The starting design was an antibody Fv, with a heavy chain (HC) and a light chain (LC), modelled against a cytochrome c domain-containing protein from Pseudomonadota. All structures and binding effects described here were computed, and none was observed in an experiment.

The target, possibly one domain of a larger protein: MVKFSCMLVLSLSMSNAFAMDDAAILEQGRKLFQTDADPACAICHTLADAGTKGKIGPVLDVLKPSEERVLNALKNGKGGMPPFVDHLTADQMKILAKYVSTVTGGNNP

The starting design: VH: QVQLVQSGAEVKKPGASVKVSCKGSGYTFTDYYIHWVRQAPGQRLEWIGEILPLLDTTKYNQKFKGRVTLTVDISASTAYMELSSLRSEDTAVYYCARLDTSDDKSALDIWGQGTLVTVSS VL: DVVMTQSPLSLPVTPGEPASISCRSSQSLLRRYGFIFLNWYLQKPGQSPQLLIYGVSNRASGVPDRFSGSGSGTDFTLKISRVEAEDVGVYYCMQISPDTDTFGQGTKVEIK

Computed backbone of the complex, before any changes:
């Protein structure tokens, strides 16, 4: 009769860092911008980092919108751009806002 | 003031190429798409393509793909449209126009004066 | 491609009277793209086109308020409440979209 002695191995401490690093935010934001939003941001906007050529809305590399400006446009719409509150989660909108403002330099006028 | 000034009229034989220029002034040339539109005699306006000077990005109407090339010279604030393998049906007035996407617009707000290209044997 | 169809193609008018020009898209612009960008241009005799209306209903700078645009889905209208002699020319609707920009055939407005 073999007895297994179960040694308690301390479970891996879970990091409490729920914030993504900048690279993860940029990667997720780029994917949301290119394809995963509905309608996709790429259809309407030119953004060099995403390699997109949409001419319907502002050229984002020219506009250089702040994070707050992007988030407000996503929540409330702006002109011909519809609001995205029924198409994106709050976290997805925050990721997009951080992504666009970062890659265009909009937070650093 | 904001304006687009195009090169003068051209007469070409079938099979030749033409290059039309469009010089922008009074605004930041790199920041706006330049569209090209043509109008054959008595016909509707027809979109040819677009270029953004800032990023050198282009898109073409499939009807003209392979025959049209859009380029820019940023230092001269000038856009160019080259149309090759000309045919008689390419006889038209060719316009450049600036796309304004700011402030809820997506519209061609400033147009060049037009360039007549005549293709005749 | 989305085909834009204007009606009428020729519109003789008496000065001081209203005029109306219809533009219809072959597919709903809102359903196809999720948005609507439909513009109106006037090409006066011997001139380049000039922007009148953008985004269905917004007048461009300097355009008199006798011009108004309306519509949705597939059906769009340009109205001139009181036609003036300077309003003669060819009116074009244009859709701008991710695919291809497309103009209507034009409506020639002239004084009868």
């Amino acid at each position: 009769m073999v007895k297994f002695s179960c040694m308690l191995v301390l479970s891996l401490s879970m990091s409490n860092a729920f914030a993504m690093d900048d690279a993860a935010i940029l990667e997720q934001g780029r994917k949301l911008f290119q394809t995963d939003a509905d309608p996709a941001c790429a259809i309407c906007h030119t953004l060099a980092d995403a390699g997109t050529k949409g001419k319907i809305g502002p050229v984002l590399d020219v506009l250089k919108p702040s994070e707050e400006r992007v988030l407000n446009a996503l929540k409330n719409g702006k002109g011909g751009m519809p609001p995205f509150v029924d198409h994106l989660t709050a976290d997805q909108m925050k990721i997009l806002a951080k992504y666009v403002s970062t890659v265009t330099g909009g937070n650093n006028p | 003031q904001v304006q687009l000034v195009q090169s003068g009229a051209e007469v070409k034989k079938p099979g030749a190429s033409v290059k039309v220029s469009c010089k922008g002034s009074g605004y930041t040339f790199t920041d706006y798409y330049i569209h090209w539109v043509r109008q054959a005699p008595g016909q509707r306006l027809e979109w040819i393509g677009e270029i953004l000077p800032l990023l050198d990005t282009t898109k073409y109407n499939q009807k003209f793909k392979g025959r049209v090339t859009l380029t820019v010279d940023i230092s001269a604030s000038t856009a160019y449209m080259e149309l090759s393998s000309l045919r008689s049906e390419d006889t038209a007035v060719y316009y450049c126009a600036r796309l304004d996407t700011s402030d809820d617009k997506s519209a061609l707000d400033i147009w060049g004066q037009g360039t007549l290209v005549t293709v005749s044997s | 491609d989305v085909v834009m169809t204007q009606s009428p193609l020729s519109l003789p008018v008496t000065p001081g009277e209203p005029a109306s020009i219809s533009c219809r898209s072959s597919q709903s612009l809102l359903r196809r793209y999720g948005f609507i960008f439909l513009n109106w241009y006037l090409q006066k005799p011997g001139q380049s086109p000039q922007l009148l209306i953008y985004g269905v209903s917004n007048r461009a700078s300097g355009v008199p308020d006798r011009f108004s645009g309306s519509g949705s889905g597939t059906d769009f209208t340009l109205k001139i409440s009181r036609v003036e002699a300077e309003d003669v020319g060819v009116y074009y609707c244009m859709q701008i979209s991710p695919d291809t920009d497309t103009f209507g055939q034009g409506t020639k407005v002239e004084i009868k």

Residues are numbered sequentially along each chain, not by an antibody scheme, and those without an HC or LC label belong to the target.

The Fv sat over a target loop running from Lys53 to Val59. Lys55 formed salt bridges with HC Glu50 and LC Asp101, while HC Tyr33, HC His35 and HC Leu99 closed in around it. Next door, Ile56 lay against HC Ser106 and a largely nonpolar cluster of LC Phe35, LC Phe37, LC Ile96 and LC Pro98. Farther out, HC Asp31 touched Val62, and HC Asp104 hydrogen-bonded to the backbone of Gly79. Each new design made a pair of swaps in the best design so far, called the parent.

Introduced into the binder, HC Tyr33 to Ala and LC Ile96 to Leu gave a predicted affinity that was severely compromised. In CDR-H1, the tyrosine had rested against Lys55 and Val59 and hydrogen-bonded to Thr46 and the Lys53 backbone. In CDR-L3, the isoleucine had touched Lys55 and Ile56. The variant could not be placed reliably on the target, so its new contacts were unknown. Alanine is far too small to fill a ring's space, a plausible cause, though the leucine may have contributed. Neither swap was kept.

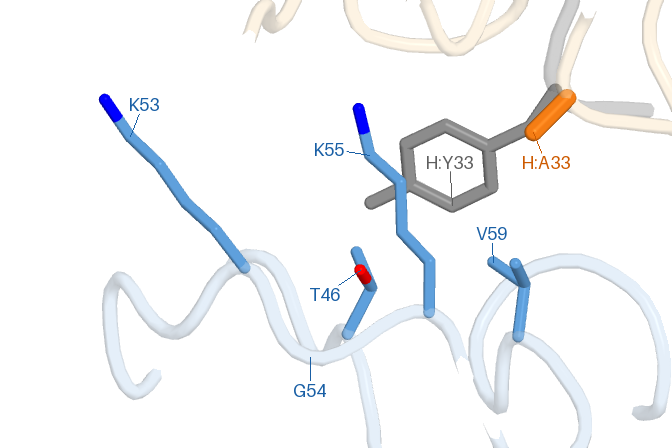
HC Tyr33 to Ala, with the old side chain in gray, the new one in orange, and target residues including Thr46, Lys53, Lys55 and Val59 in blue. Here and below, any dashes link polar atoms that lie close in one sampled model; the discussion ignores those that don't recur across predictions.

As a result of HC Ser106 to Thr and LC Phe37 to Leu, predicted affinity was gained. The threonine, in CDR-H3, kept serine's contact with Ile56 and added a hydrogen bond to its backbone, perhaps because the extra methyl group helped orient the hydroxyl. The leucine, in CDR-L1, still met Ile56 but gave up the ring's contact with Gly80. Elsewhere, LC Phe35 eased away from Ile43, and LC Ile96 from Ile56. The new bond may have outweighed those losses, though neither swap was tested alone. This design became the parent.

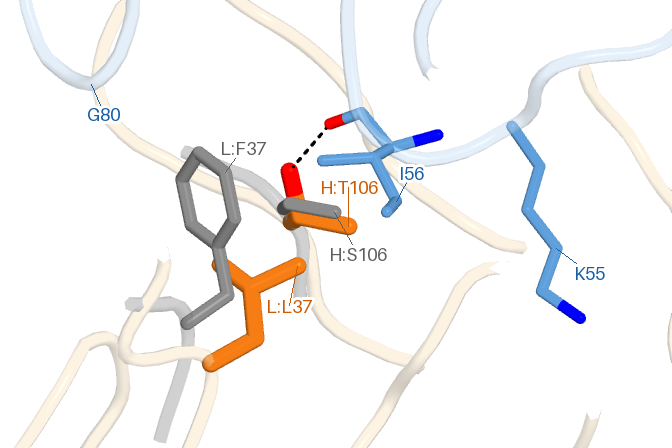
HC Ser106 to Thr and LC Phe37 to Leu, beside the target's Lys55, Ile56 and Gly80.

LC Ile96 to Ser and LC Pro98 to Val seemed to diminish affinity in the model. The isoleucine had only grazed Lys55, but the proline had sat against both Ile43 and Ile56, and neither replacement held a lasting contact. The heavy chain's contacts shifted too: it gained some, notably with Asp61, while HC Tyr33 lost Val59 and its bond to Lys53, and HC His35 lost Lys55. This suggested that CDR-L3 helped seat the whole Fv. The parent stayed.

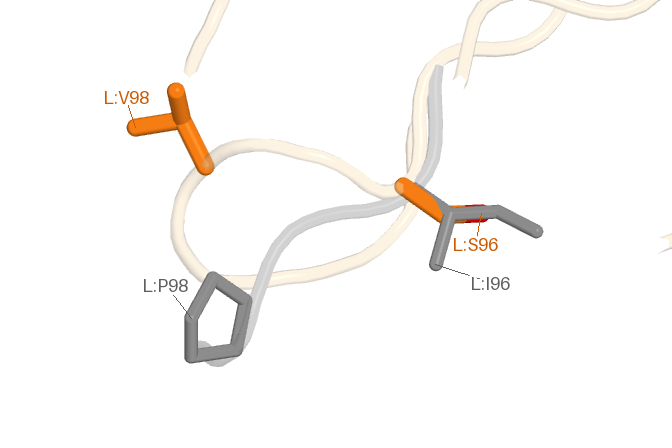
LC Ile96 to Ser and LC Pro98 to Val, with the old binder laid onto the new pose.

The variant with HC Asp31 to Val and LC Ser97 to Asp was predicted to bind the target worse. Valine, in CDR-H1, touched Val62 just as aspartate had. In CDR-L3, the serine had brushed Lys55 and Ile56, and the new aspartate merely brushed Lys55, which already had two acidic partners. Meanwhile HC Tyr33 lost Val59 and LC Phe35 lost Cys44, and that thinner packing may explain the decline. Both swaps were dropped.

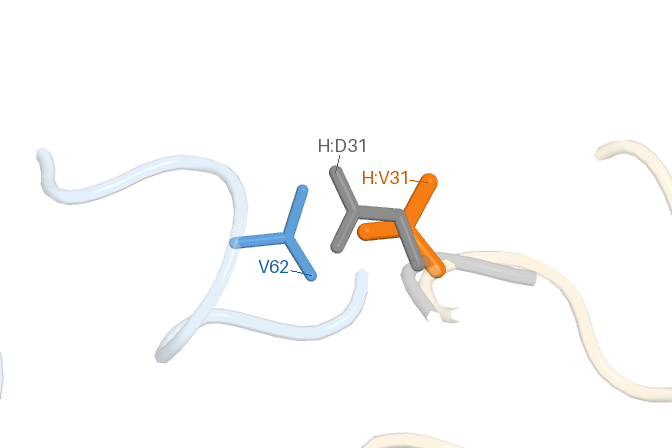
HC Asp31 to Val, next to the target's Val62.

Carrying LC Ile36 to Lys and LC Leu37 to Ile, the Fv was expected to be a stronger binder than the parent. The contacts did not show why. LC position 36 had no stable hold on the target before or after, and LC position 37 lay against Ile56 either way. Isoleucine branches closer to the backbone than leucine and may have fitted more snugly, or lysine may have suited CDR-L1 better. Both swaps were carried forward.

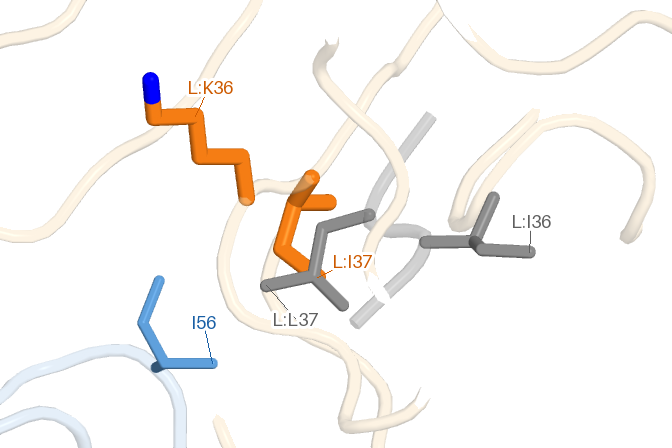
LC Ile36 to Lys and LC Leu37 to Ile, shown with the target's Ile56.

Next to the parent, the variant with LC Tyr33 to Leu and LC Pro98 to Tyr was computed to bind worse. The leucine reached Ile43 from a CDR-L1 position that had made no regular contact. The new tyrosine in CDR-L3 also met Ile43, but it lacked proline's contact with Ile56. A compact, rigid proline may have fitted between the two target isoleucines in a way that a large aromatic ring could not. The parent was retained.

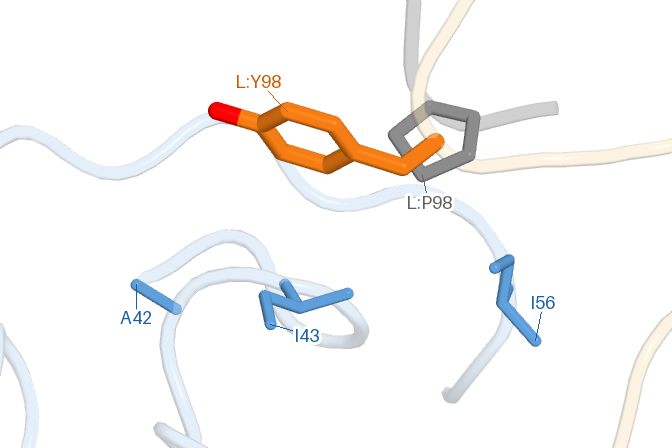
LC Pro98 to Tyr, near the target's Ala42, Ile43 and Ile56.

Introduced together, HC His35 to Tyr and LC Tyr33 to Gln compromised the modelled affinity. The new CDR-H1 tyrosine kept histidine's packing against Lys55 and added a hydrogen bond to it, and LC Phe35 picked up Pro39. The glutamine, like the residue it replaced, made no lasting contact. Nothing in these contacts accounted for the loss, a reminder that an extra hydrogen bond does not guarantee a better design. The pair was discarded.

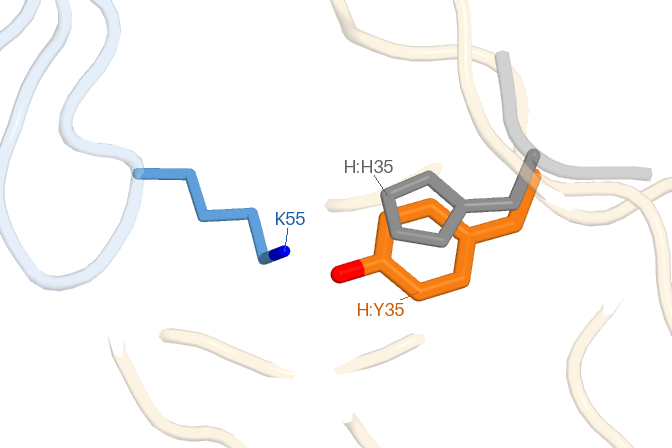
HC His35 to Tyr, beside the target's Lys55.

As a result of HC Thr101 to Leu and LC Tyr33 to Phe, predicted affinity fell. In CDR-H3, threonine had lain against Gly57, whereas leucine met Pro58 instead. The phenylalanine found new contacts with Pro39 and Pro82. Glycine has no side chain and lets a partner approach its backbone closely, so the smaller threonine may have been the better match there, although the light chain swap could share the blame. The parent was unchanged.

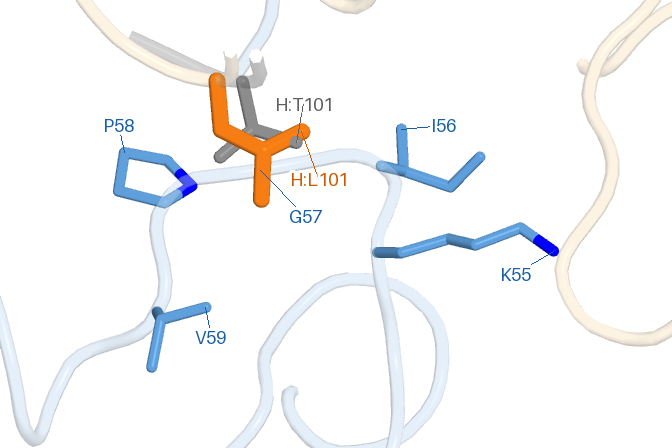
HC Thr101 to Leu, along the target stretch from Lys55 to Val59.

HC Tyr33 to Phe and LC Leu38 to Tyr seemed to enhance the computed affinity. Removing the hydroxyl at HC position 33 cost the hydrogen bonds to Thr46 and the Lys53 backbone, but the ring stayed against Lys55 and Val59, and HC Leu52 now reached Thr46. Interface hydrogen bonds must repay the cost of shedding water, so these may have been worth little. LC position 38, in CDR-L1, had no steady contact in either form, and any contribution from it was presumably indirect. This design became the parent.

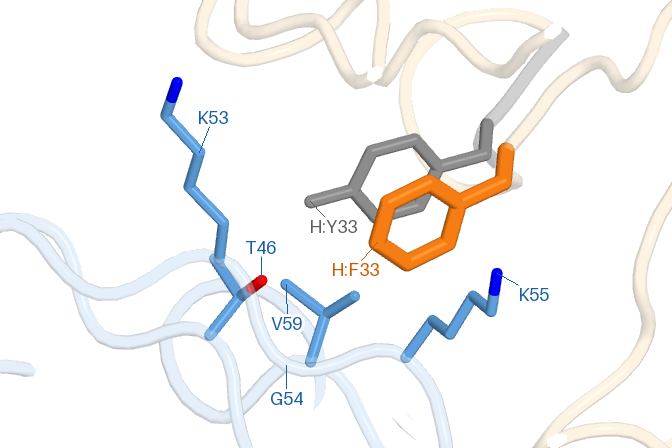
HC Tyr33 to Phe, among the target's Thr46, Lys53, Gly54, Lys55 and Val59.

The variant with HC Phe33 to Met and HC Lys105 to Met bound the target worse in the model. Methionine at HC position 33 kept Lys55 but lost Val59, while HC position 105, in CDR-H3, remained unengaged. LC Lys36 gained a bond to the Ile56 backbone, but packing was lost between HC Leu52 and Thr46, HC Leu99 and Lys55, and HC Asp104 and Gly79. A flexible chain probably supported this region less well than a flat ring. Neither swap was kept.

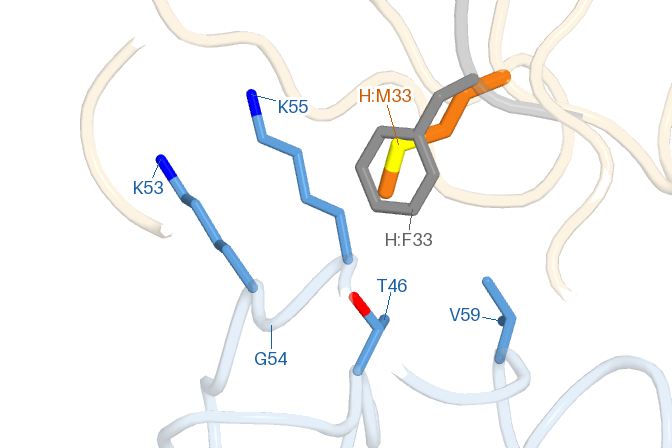
HC Phe33 to Met, with the target's Thr46, Lys53, Gly54, Lys55 and Val59.

Carrying HC Asp31 to Met and HC Thr101 to Trp, the Fv was predicted to be a far weaker binder than the parent. Methionine preserved the contact with Val62. Tryptophan gave up Gly57 and spread across Pro58, Val59 and Val62. As with the earlier leucine, a bulkier residue had left the glycine, and it may have kept CDR-H3 from settling closely despite touching more of the target. The parent stayed.

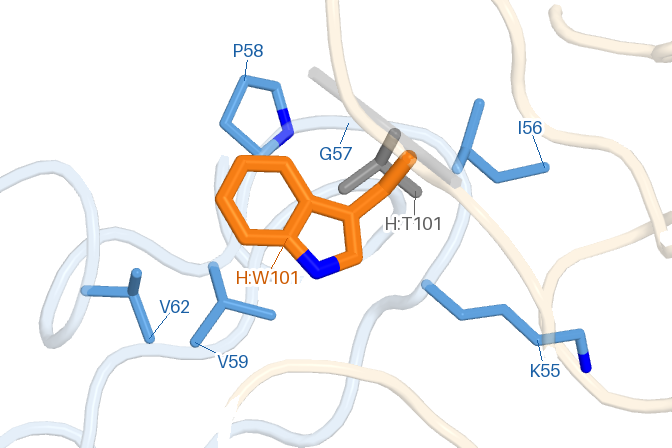
HC Thr101 to Trp, shown with target residues including Gly57, Pro58, Val59 and Val62.

Next to the parent, the variant with HC Leu52 to Ile and LC Ile96 to Met was expected to bind far worse. In CDR-H2, leucine had pressed against Thr46 and Val59, whereas isoleucine only skimmed Val59. The methionine made firmer contact with Lys55 than its predecessor, the LC Ser97 backbone bonded to Lys55, and HC Leu54 reached Asp61. Those gains did not compensate. The lost CDR-H2 packing was one plausible cause, and a disturbed CDR-L3 another. The design was set aside.

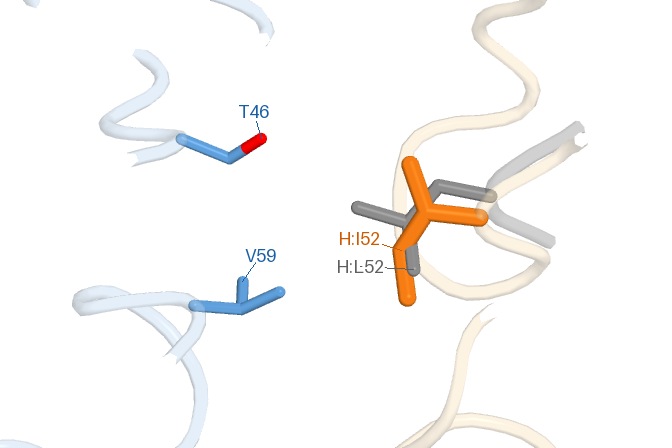
HC Leu52 to Ile, beside the target's Thr46 and Val59.

Introduced into the parent, HC Thr106 to Glu and LC Arg32 to His gave a lower predicted affinity. Glutamate still touched Ile56 but lacked threonine's hydrogen bond to its backbone, and LC Ile37 lost its hold on Ile56 too. Neither arginine nor histidine engaged the target steadily from CDR-L1, so the looser grip on Ile56 was the likelier explanation. Both swaps were dropped.

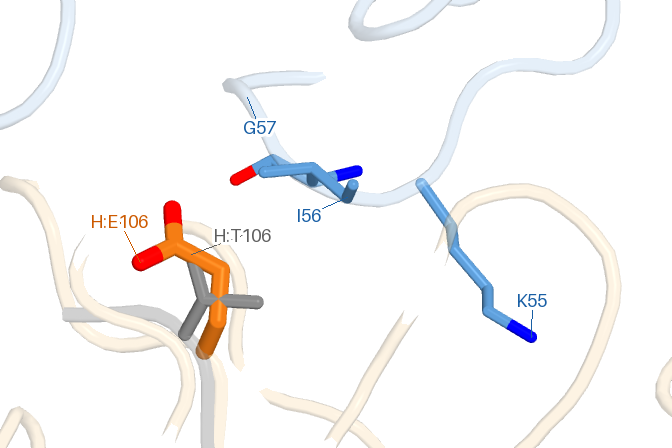
HC Thr106 to Glu, near the target's Lys55, Ile56 and Gly57.

With LC Arg32 to His and LC Phe35 to Gln, computed affinity was neither appreciably gained nor lost. The phenylalanine had covered Cys44 and Ile56, and glutamine held neither. Over in CDR-H3, HC Asp104 lost its packing with Gly79, but HC Asp103 gained a salt bridge with Lys78 and a backbone-to-backbone hydrogen bond with Gly80. The gains and losses may have cancelled, and the parent was kept.

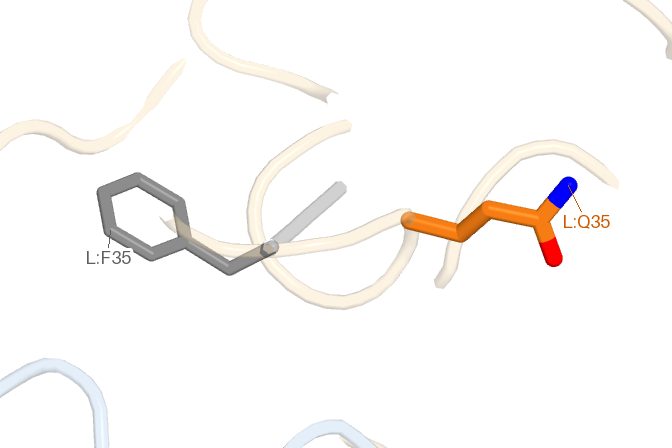
LC Phe35 to Gln, with the old binder superimposed on the new pose.

HC Leu55 to His and LC Ser97 to Trp seemed to leave modelled affinity about intact. The CDR-H2 histidine kept leucine's contact with Ala48 and also reached Asp61, forming a hydrogen bond. Tryptophan, for all its size, only brushed Lys55 and Ile56, as serine had. Competition from water may have left the new bond with little net value. Neither swap was carried forward.

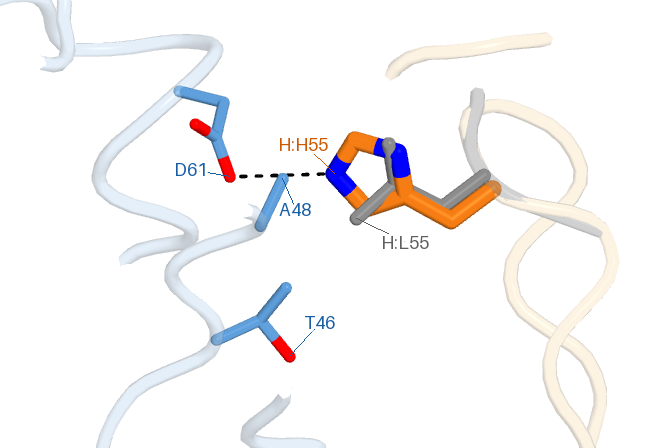
HC Leu55 to His, with the target's Thr46, Ala48 and Asp61.

The best design overall combined HC Tyr33 to Phe, HC Ser106 to Thr, LC Ile36 to Lys, LC Phe37 to Ile (by way of Leu) and LC Leu38 to Tyr. It was predicted to bind far better than the start, with a confidently modelled interface.

Its sequence: VH: QVQLVQSGAEVKKPGASVKVSCKGSGYTFTDYFIHWVRQAPGQRLEWIGEILPLLDTTKYNQKFKGRVTLTVDISASTAYMELSSLRSEDTAVYYCARLDTSDDKTALDIWGQGTLVTVSS VL: DVVMTQSPLSLPVTPGEPASISCRSSQSLLRRYGFKIYNWYLQKPGQSPQLLIYGVSNRASGVPDRFSGSGSGTDFTLKISRVEAEDVGVYYCMQISPDTDTFGQGTKVEIK

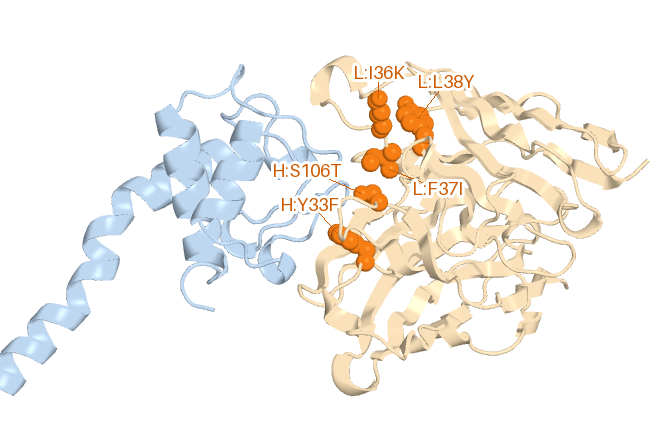
The whole final complex, with the target in pale blue, the binder in pale orange, and side chains that differ from the start as orange spheres.

Against this target, the predictions favored a close fit around Lys55 and Ile56, although paired swaps make each single-position preference an inference. Lys55 was held by two acids, HC Glu50 and LC Asp101, which were never varied. Beside them, the favored residues were an aromatic ring at HC position 33, with no need for a hydroxyl, and leucine at HC position 52, both reaching Val59. Around Ile56, the predictions favored threonine at HC position 106 to bond with the backbone, a branched aliphatic residue at LC position 37, and proline at LC position 98. They also favored keeping the small HC Thr101 against Gly57. LC Lys36 and LC Tyr38 accompanied gains without steady contacts of their own.

The swaps to avoid were those that removed the ring at HC position 33, added bulk at HC position 101, or replaced LC Ile96 or LC Pro98, since every design containing one was predicted to bind worse. New contacts farther out, at Pro39, Asp61 or Pro82, never came with a predicted improvement.